The site on this polymer-forming cytoskeletal protein from Fusobacterium poses a problem of mixed chemistry: aromatic and aliphatic side chains lie among charges of both signs, across strands and loops. A nanobody must bury nonpolar surface here while accommodating those charges. All structures and effects below are predictions, and none has been checked by experiment.

Target sequence: MAVFSRNDKATDTNFSGKEITNIASESEVKGDFKIAGNLQVDGKVSGKIYCNSEVVLSKTSVCDGSIIARKITVQGKYTGHLEADYIELIDNCVVSGEIISNRILMKEGVIFEGTSKHREAFLPDKNIILEIEKKK

Starting nanobody: EVQLVESGGGLVQAGGSLRLSCAASGFELFFGENYWYRQAPGKEREWVAAIDQFGKIYYADSVKGRFTISRDNSKNTVYLQMNSLKPEDTAVYYCNVRERWSSSEINEYWGQGTQVTVSS

Backbone model:
């Protein structure tokens, strides 16, 4: 499969310009992943993914577990928990589980079965309750 | 094993400055949420400053403009620069790190604390 490099691949115009990790379509990996930068998944991933930028689960992807990132785009099949500021479900993707986001886009033709919840703002322990009380 | 070690506390006169450090081992601070808390005698532990999982920085209203949180990833250390200190800043200051895998799966680590005493 292709070697990851910004200089070796000029194929991703949807990312924010950070390094890209790619899991190829023939790959099946399982575990806990901490990714600095962007992640594109074309293959099968099972487990927990923390990514501090953008994740794309492409059309060929089949993933399950949990993903936390700044932005998640799903074009393939996903089961489990997705948490991000922005989540896009496109290209007739199939998602089952829980979505936690500030914003969600679901294109025509996607299949979603599960729950969608608003992502709470970042707050230490008790600040959410105090801020709500102050505004009332 | 994750370990957090705070240092840099001490006795300082009001109006003075201190810089607290929290050195981490067993966990890369870059991948976590980084917090400073403090606890004065007889009081509840309270939040002071944070760097969230995406690098955004937050402060409690009581310290905004006087305290600055920062992180040096090469040293795996988070800092709290405290300026214009007041007697009410007297407390034990704790470093806290949260490793978040989902909204419901969070591993939390605390340091032992470092004493800050601000005399009038």
């Amino acid at each position: 499969m292709a070697v990851f490099s910004r200089n070796d691949k000029a194929t991703d115009t949807n990312f924010s310009g950070k390094e890209i990790t790619n899991i190829a379509s023939e790959s099946e990996v399982k575990g806990d992943f901490k990714i600095a930068g962007n992640l594109q998944v074309d293959g099968k991933v099972s487990g927990k993914i923390y990514c501090n930028s953008e994740v794309v689960l492409s059309k060929t992807s089949v993933c399950d577990g949990s993903i936390i990132a700044r932005k998640i785009t799903v074009q393939g099949k996903y089961t489990g928990h997705l948490e991000a500021d922005y989540i896009e479900l496109i290209d007739n993707c199939v998602v089952s589980g829980e979505i936690i986001s500030n914003r969600i886009l679901m294109k025509e033709g996607v299949i979603f079965e599960g729950t969608s919840k608003h992502r709470e703002a970042f707050l230490p322990d008790k600040n959410i309750i105090l801020e709500i009380e102050k505004k009332k | 094993e994750v370990q957090l070690v705070e240092s840099g506390g001490g006795l300082v006169q009001a109006g003075g400055s201190l810089r607290l450090s929290c050195a981490a081992s067993g966990f890369e601070l870059f991948f976590g949420e980084n917090y400073w808390y403090r606890q004065a005698p007889g009081k509840e532990r309270e939040w002071v400053a944070a760097i969230d999982q995406f690098g955004k920085i937050y402060y409690a209203d009581s310290v905004k403009g006087r305290f600055t949180i920062s992180r040096d990833n090469s040293k795996n250390t988070v800092y709290l620069q405290m300026n214009s200190l007041k007697p009410e800043d007297t407390a034990v200051y704790y470093c806290n790190v949260r490793e978040r895998w989902s909204s419901s799966e969070i591993n939390e680590y605390w340091g032992q604390g470092t004493q800050v005493t601000v005399s009038s």

Numbering is sequential along each chain. Each mutant is compared with the parent sequence, the best design up to that point.

## Mutant 1: R100Y

R100Y, in CDR3, has a strongly negative predicted effect. The arginine packs against target I68, whereas the tyrosine mutant has no reliable pose. A rigid ring may be a poor substitute for a long, flexible, charged chain.

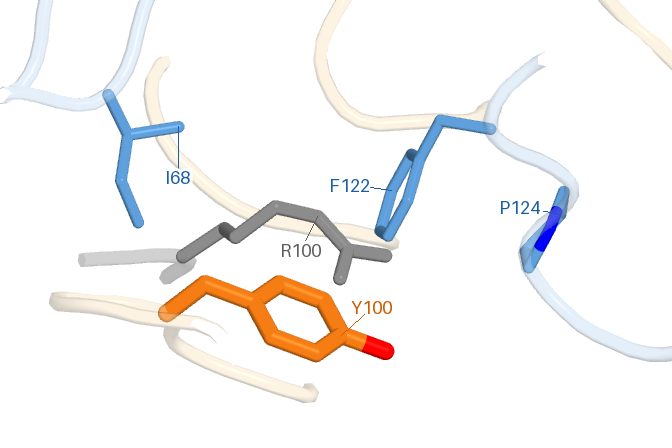
R100Y is shown near target I68, F122 and P124, with the old side chain gray, the new one orange and target residues blue. The close-ups each come from a single predicted structure, whose polar contacts are dashed; the description keeps to bonds found in a majority of the models.

## Mutant 2: E99T

With E99T in CDR3, predicted affinity is lower. The glutamate forms a salt bridge with target K34, which a short, neutral threonine cannot do. That loss is a likely cause, although the mutant's pose is uncertain.

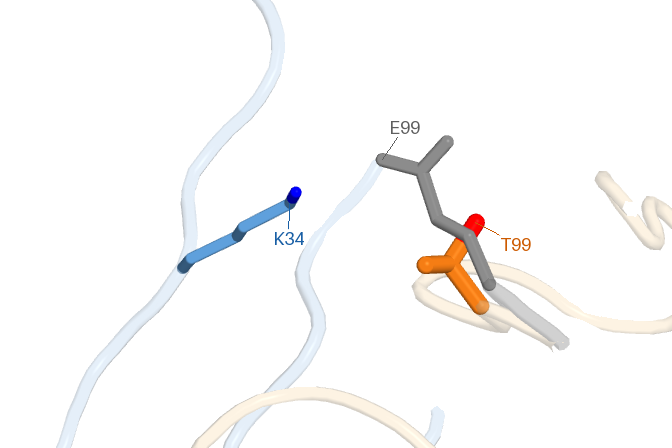
E99T is overlaid on the earlier pose beside target K34.

## Mutant 3: F31M/Q53Y

F31M/Q53Y underperforms in silico. In the parent, F31 of CDR1 covers target K34, I35, A36 and Y50, while Q53 of CDR2 touches Y50 and makes a backbone hydrogen bond with it. The mutant cannot be placed confidently, and either replacement could be responsible.

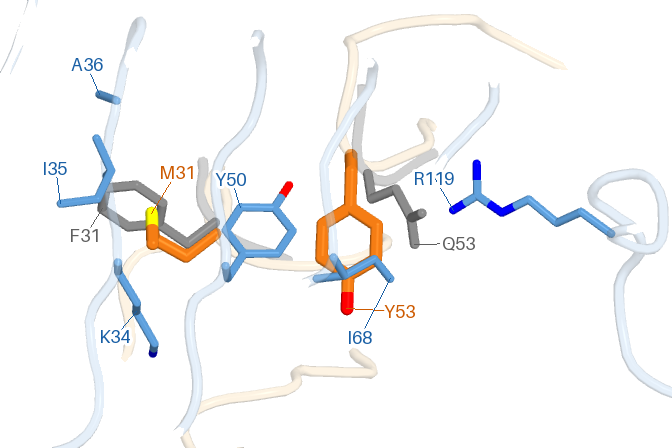
F31M/Q53Y is overlaid on the earlier pose near target K34, A36, Y50 and I68.

## Mutant 4: R100A

R100A ranks far lower. Alanine removes most of the side chain that rests on target I68, and no dependable pose emerges. Since both a small residue and an aromatic one fare badly, arginine's reach or charge probably matters.

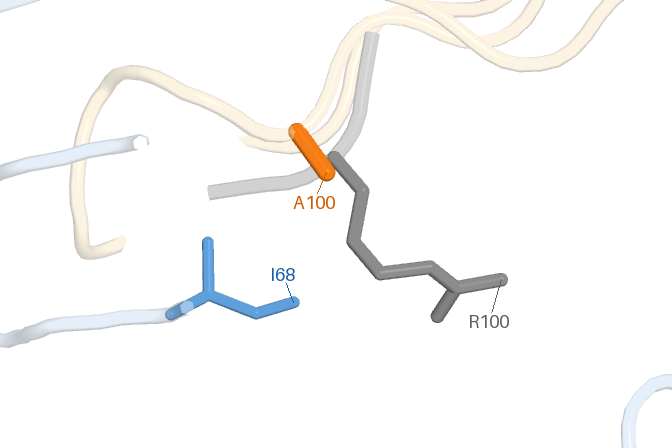
R100A is overlaid on the earlier pose beside target I68.

## Mutant 5: R98Y

The predicted effect of R98Y, in CDR3, is negative. The arginine has no persistent target contact and the mutant's pose is unresolved, so contacts offer no explanation. The starting sequence remains the parent.

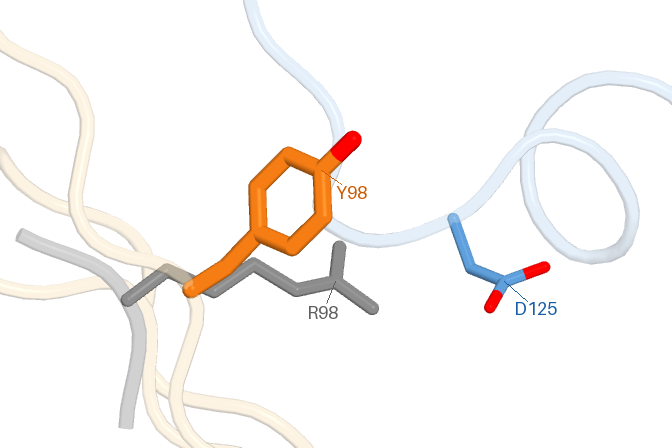
R98Y is shown with target D125.

## Mutant 6: K56R/S103R

K56R/S103R outperforms the parent in silico and replaces it. In CDR2, K56 has no lasting contact, but R56 pairs with target D85 despite the nearby positive R119. In CDR3, S103 makes a backbone hydrogen bond with target E83; R103 instead packs on target I100 and pairs with E120, close to the like-charged K117.

The pose moves, and binder F31 gains a backbone hydrogen bond with target Y50. Reaching the acidic residues plausibly helps, but the replacements' contributions cannot be separated.

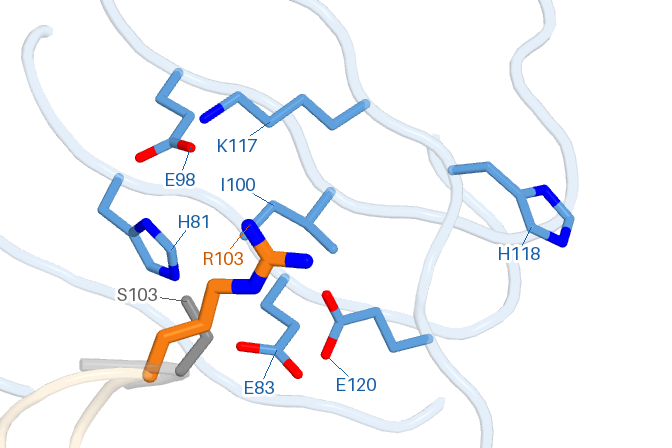
S103R is shown among target E83, I100, K117 and E120.

## Mutant 7: F30Q

F30Q, in CDR1, leaves predicted affinity essentially unchanged and is not kept. Phenylalanine lies against target A36 and N52, which glutamine only grazes, suggesting that this packing contributes little.

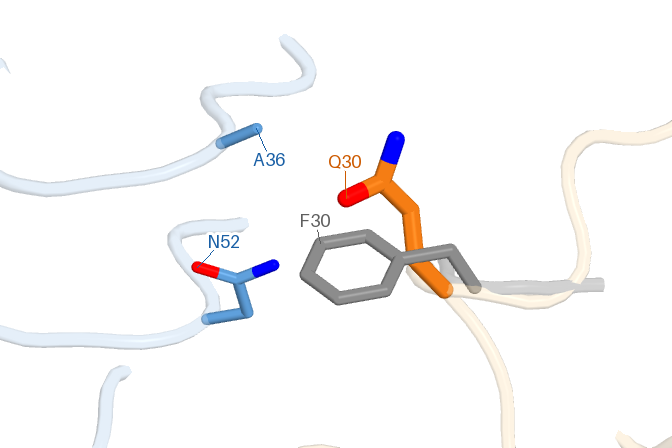
F30Q is shown beside target A36 and N52.

## Mutant 8: D52E

D52E, in CDR2, ranks higher and is carried forward. Both acids contact target F122, but the pose changes with the longer chain. Binder Y37 gains a hydrogen bond to target D125, W47 reaches target F122, and W101 reaches target I49, while binder F31 and Q53 lose their backbone hydrogen bonds with target Y50. The benefit may come from this reseating.

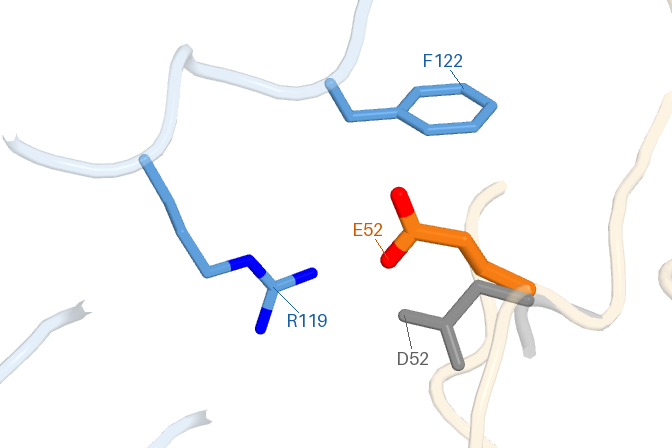
D52E is shown near target R119 and F122, with the old binder laid onto the new pose.

## Mutant 9: F54D

Predicted affinity falls with F54D in CDR2. The ring packs across target Y50, N52, I68, A69 and R70, and aspartate retains only R70. It gains a salt bridge with target R119 but approaches the acidic D85. The new charge pair apparently cannot repay the lost packing.

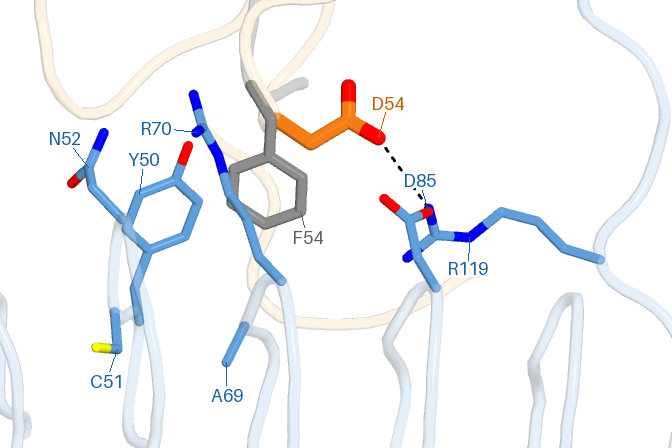
F54D is shown among target Y50, N52, R70, D85 and R119.

## Mutant 10: F30E

F30E ranks level with the parent, which is retained. Packing on target N14, A36 and N52 gives way to a backbone hydrogen bond with N52, and binder Y37 loses its bond to target D125. The ring again appears dispensable.

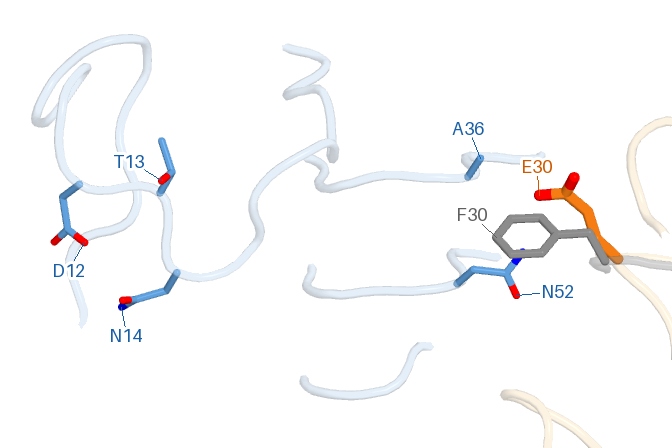
F30E is shown near target N14, A36 and N52.

## Mutant 11: E105D

E105D, in CDR3, has a positive predicted effect and enters the parent sequence. Glutamate both packs on target K48 and forms a salt bridge with it; aspartate keeps the bridge. A shorter, less flexible chain may hold that pair at lower entropic cost, though the contacts do not establish this.

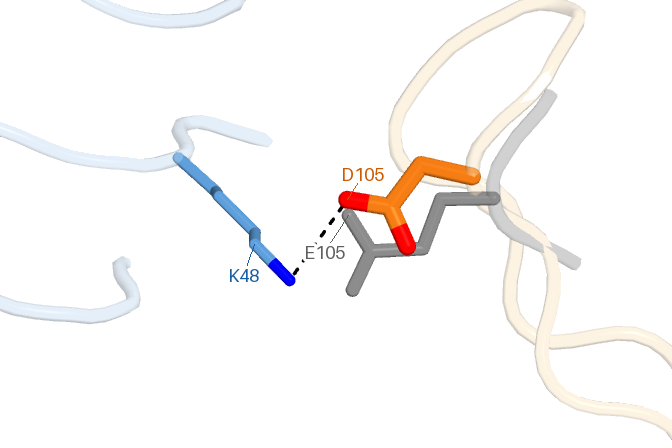
E105D is shown beside target K48.

## Mutant 12: F30W

F30W performs comparably in silico and is not adopted. The indole extends beyond target A36 and N52 to K34, I35 and Y50. In the altered pose, however, binder F31 loses target I35 and A36, so the larger ring may simply take over its neighbor's surface.

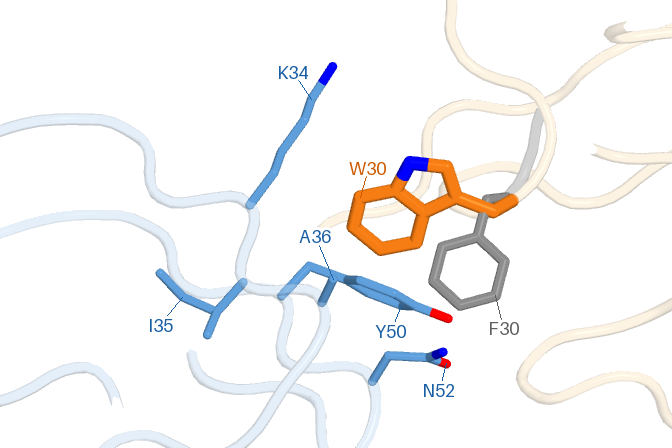
F30W is shown among target K34, I35, A36, Y50 and N52.

## Mutant 13: F31Y/R98S

The predicted effect of F31Y/R98S is neutral, and the parent stands. Y31 preserves the phenylalanine's packing and adds a hydrogen bond to the backbone of target A36. S98 gives up the salt bridge that R98 now makes with target D125, and the pose moves. These changes may cancel, or each may matter little.

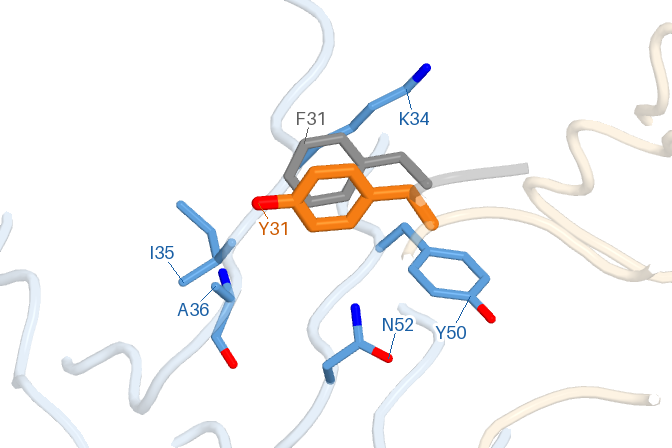
F31Y is shown near target K34, I35, A36 and Y50.

## Mutant 14: S102T

S102T, in CDR3, makes no appreciable difference to the ranking and is dropped. Serine brushes target S66 and I68; threonine also brushes H81, while binder W101 loses a backbone hydrogen bond with target S66. The added methyl seems to find little to bury.

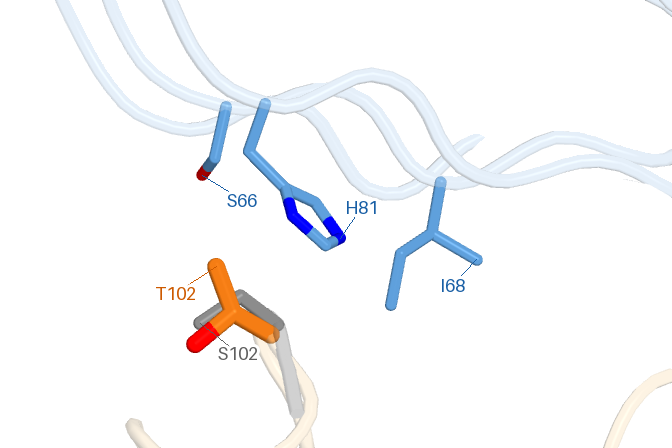
S102T is shown near target S66, I68 and H81.

## Mutant 15: A50P/R103Y

A50P/R103Y ranks lower. In CDR2, proline keeps alanine's contact with target F122 but constrains the backbone. Tyrosine trades R103's packing on target I100 for glancing contact with H81, E83 and I100, and removes a positive charge near acidic residues. Either replacement could account for the decline.

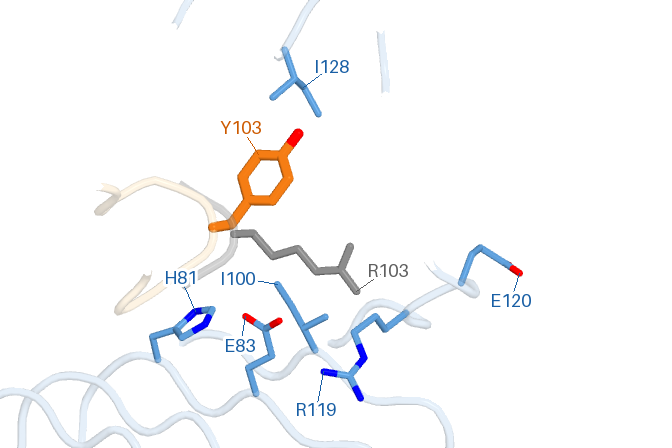
R103Y is shown among target H81, E83, I100 and E120.

## Mutant 16: E108D

Predicted affinity is higher with E108D, in CDR3, and the replacement is kept. Glutamate scarcely reaches target I128 and aspartate has no stable contact, so the effect is probably indirect. In the new pose, binder E52 pairs with target R119 and hydrogen-bonds to the F122 backbone, while binder W47 moves from target F122 to L123. Binder Y35 and A50 also leave target F122. Similar shifts accompany neutral mutants, so they do not fully explain the gain.

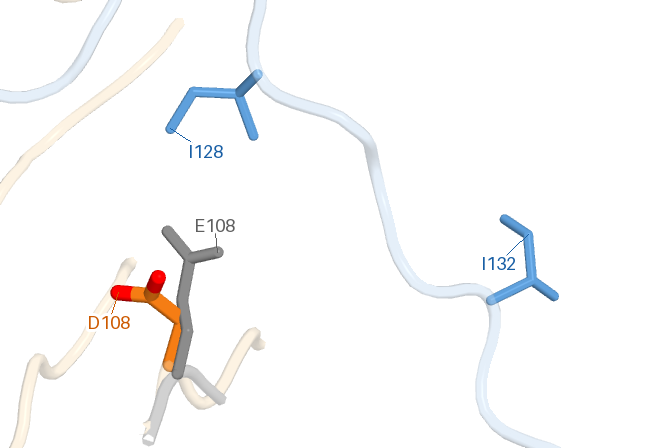
E108D is shown with target I128 and I132.

## Mutant 17: F30K/R100P

F30K/R100P underperforms by a wide margin in silico. K30 keeps the contact with target A36 and the backbone hydrogen bond with N52. R100, which now packs on target I68 and F122 and pairs with E83, becomes a proline touching only target Y50, and the pose shifts. Earlier single replacements point to R100P as the likelier cause, although neither change is isolated here.

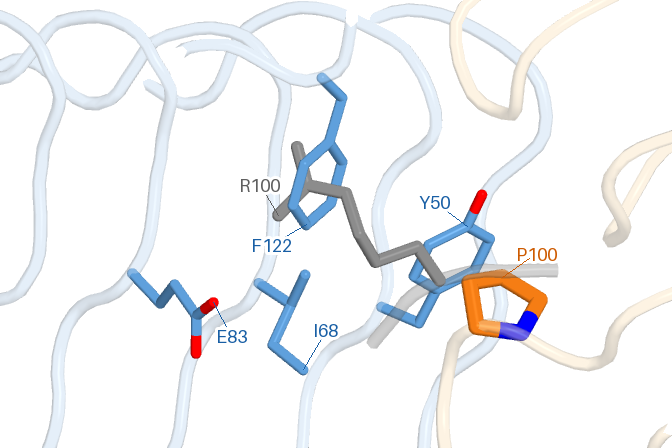
R100P is shown among target Y50, I68, E83 and F122.

## Final design and site requirements

The best design is mutant 16, carrying D52E/K56R/S103R/E105D/E108D. It ranks far above the start, with a confidently predicted interface.

Final sequence: EVQLVESGGGLVQAGGSLRLSCAASGFELFFGENYWYRQAPGKEREWVAAIEQFGRIYYADSVKGRFTISRDNSKNTVYLQMNSLKPEDTAVYYCNVRERWSRSDINDYWGQGTQVTVSS

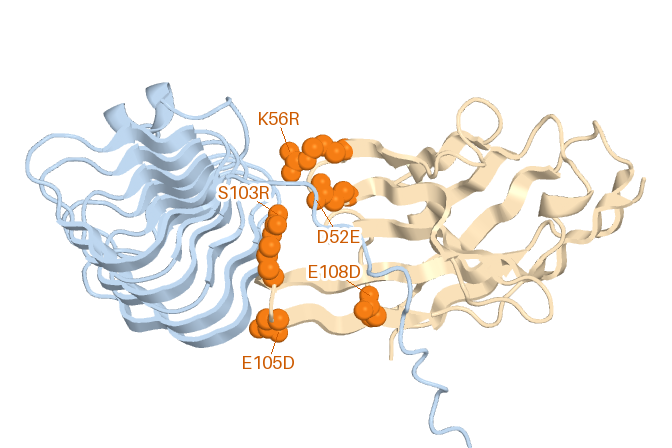
The final complex is shown with the target pale blue, the binder pale orange and side chains that differ from the start as orange spheres.

The predictions favor an aromatic center bordered by matched charges. Binder F31, F54 and W101 cover the surface around target Y50, although only F54 is probed alone and W101 is never varied. Binder Y35, W47 and Y58 rest on the loop around target L123.

Acidic side chains suit the target's basic residues: binder E99 faces K34, D105 faces K48 and E52 faces R119. Length matters, with glutamate preferred at binder position 52 and aspartate at 105 and, probably indirectly, 108. Arginine suits the acidic patch, where binder R100 and R103 meet target E83 and R56 meets target D85.

The models argue most strongly against replacing binder R100. They also disfavor removing the charge at 99, exchanging the ring at 54 for an acid, and placing tyrosine at 98. Binder position 30 accepts varied chemistry and 102 accepts threonine, neither with a predicted gain.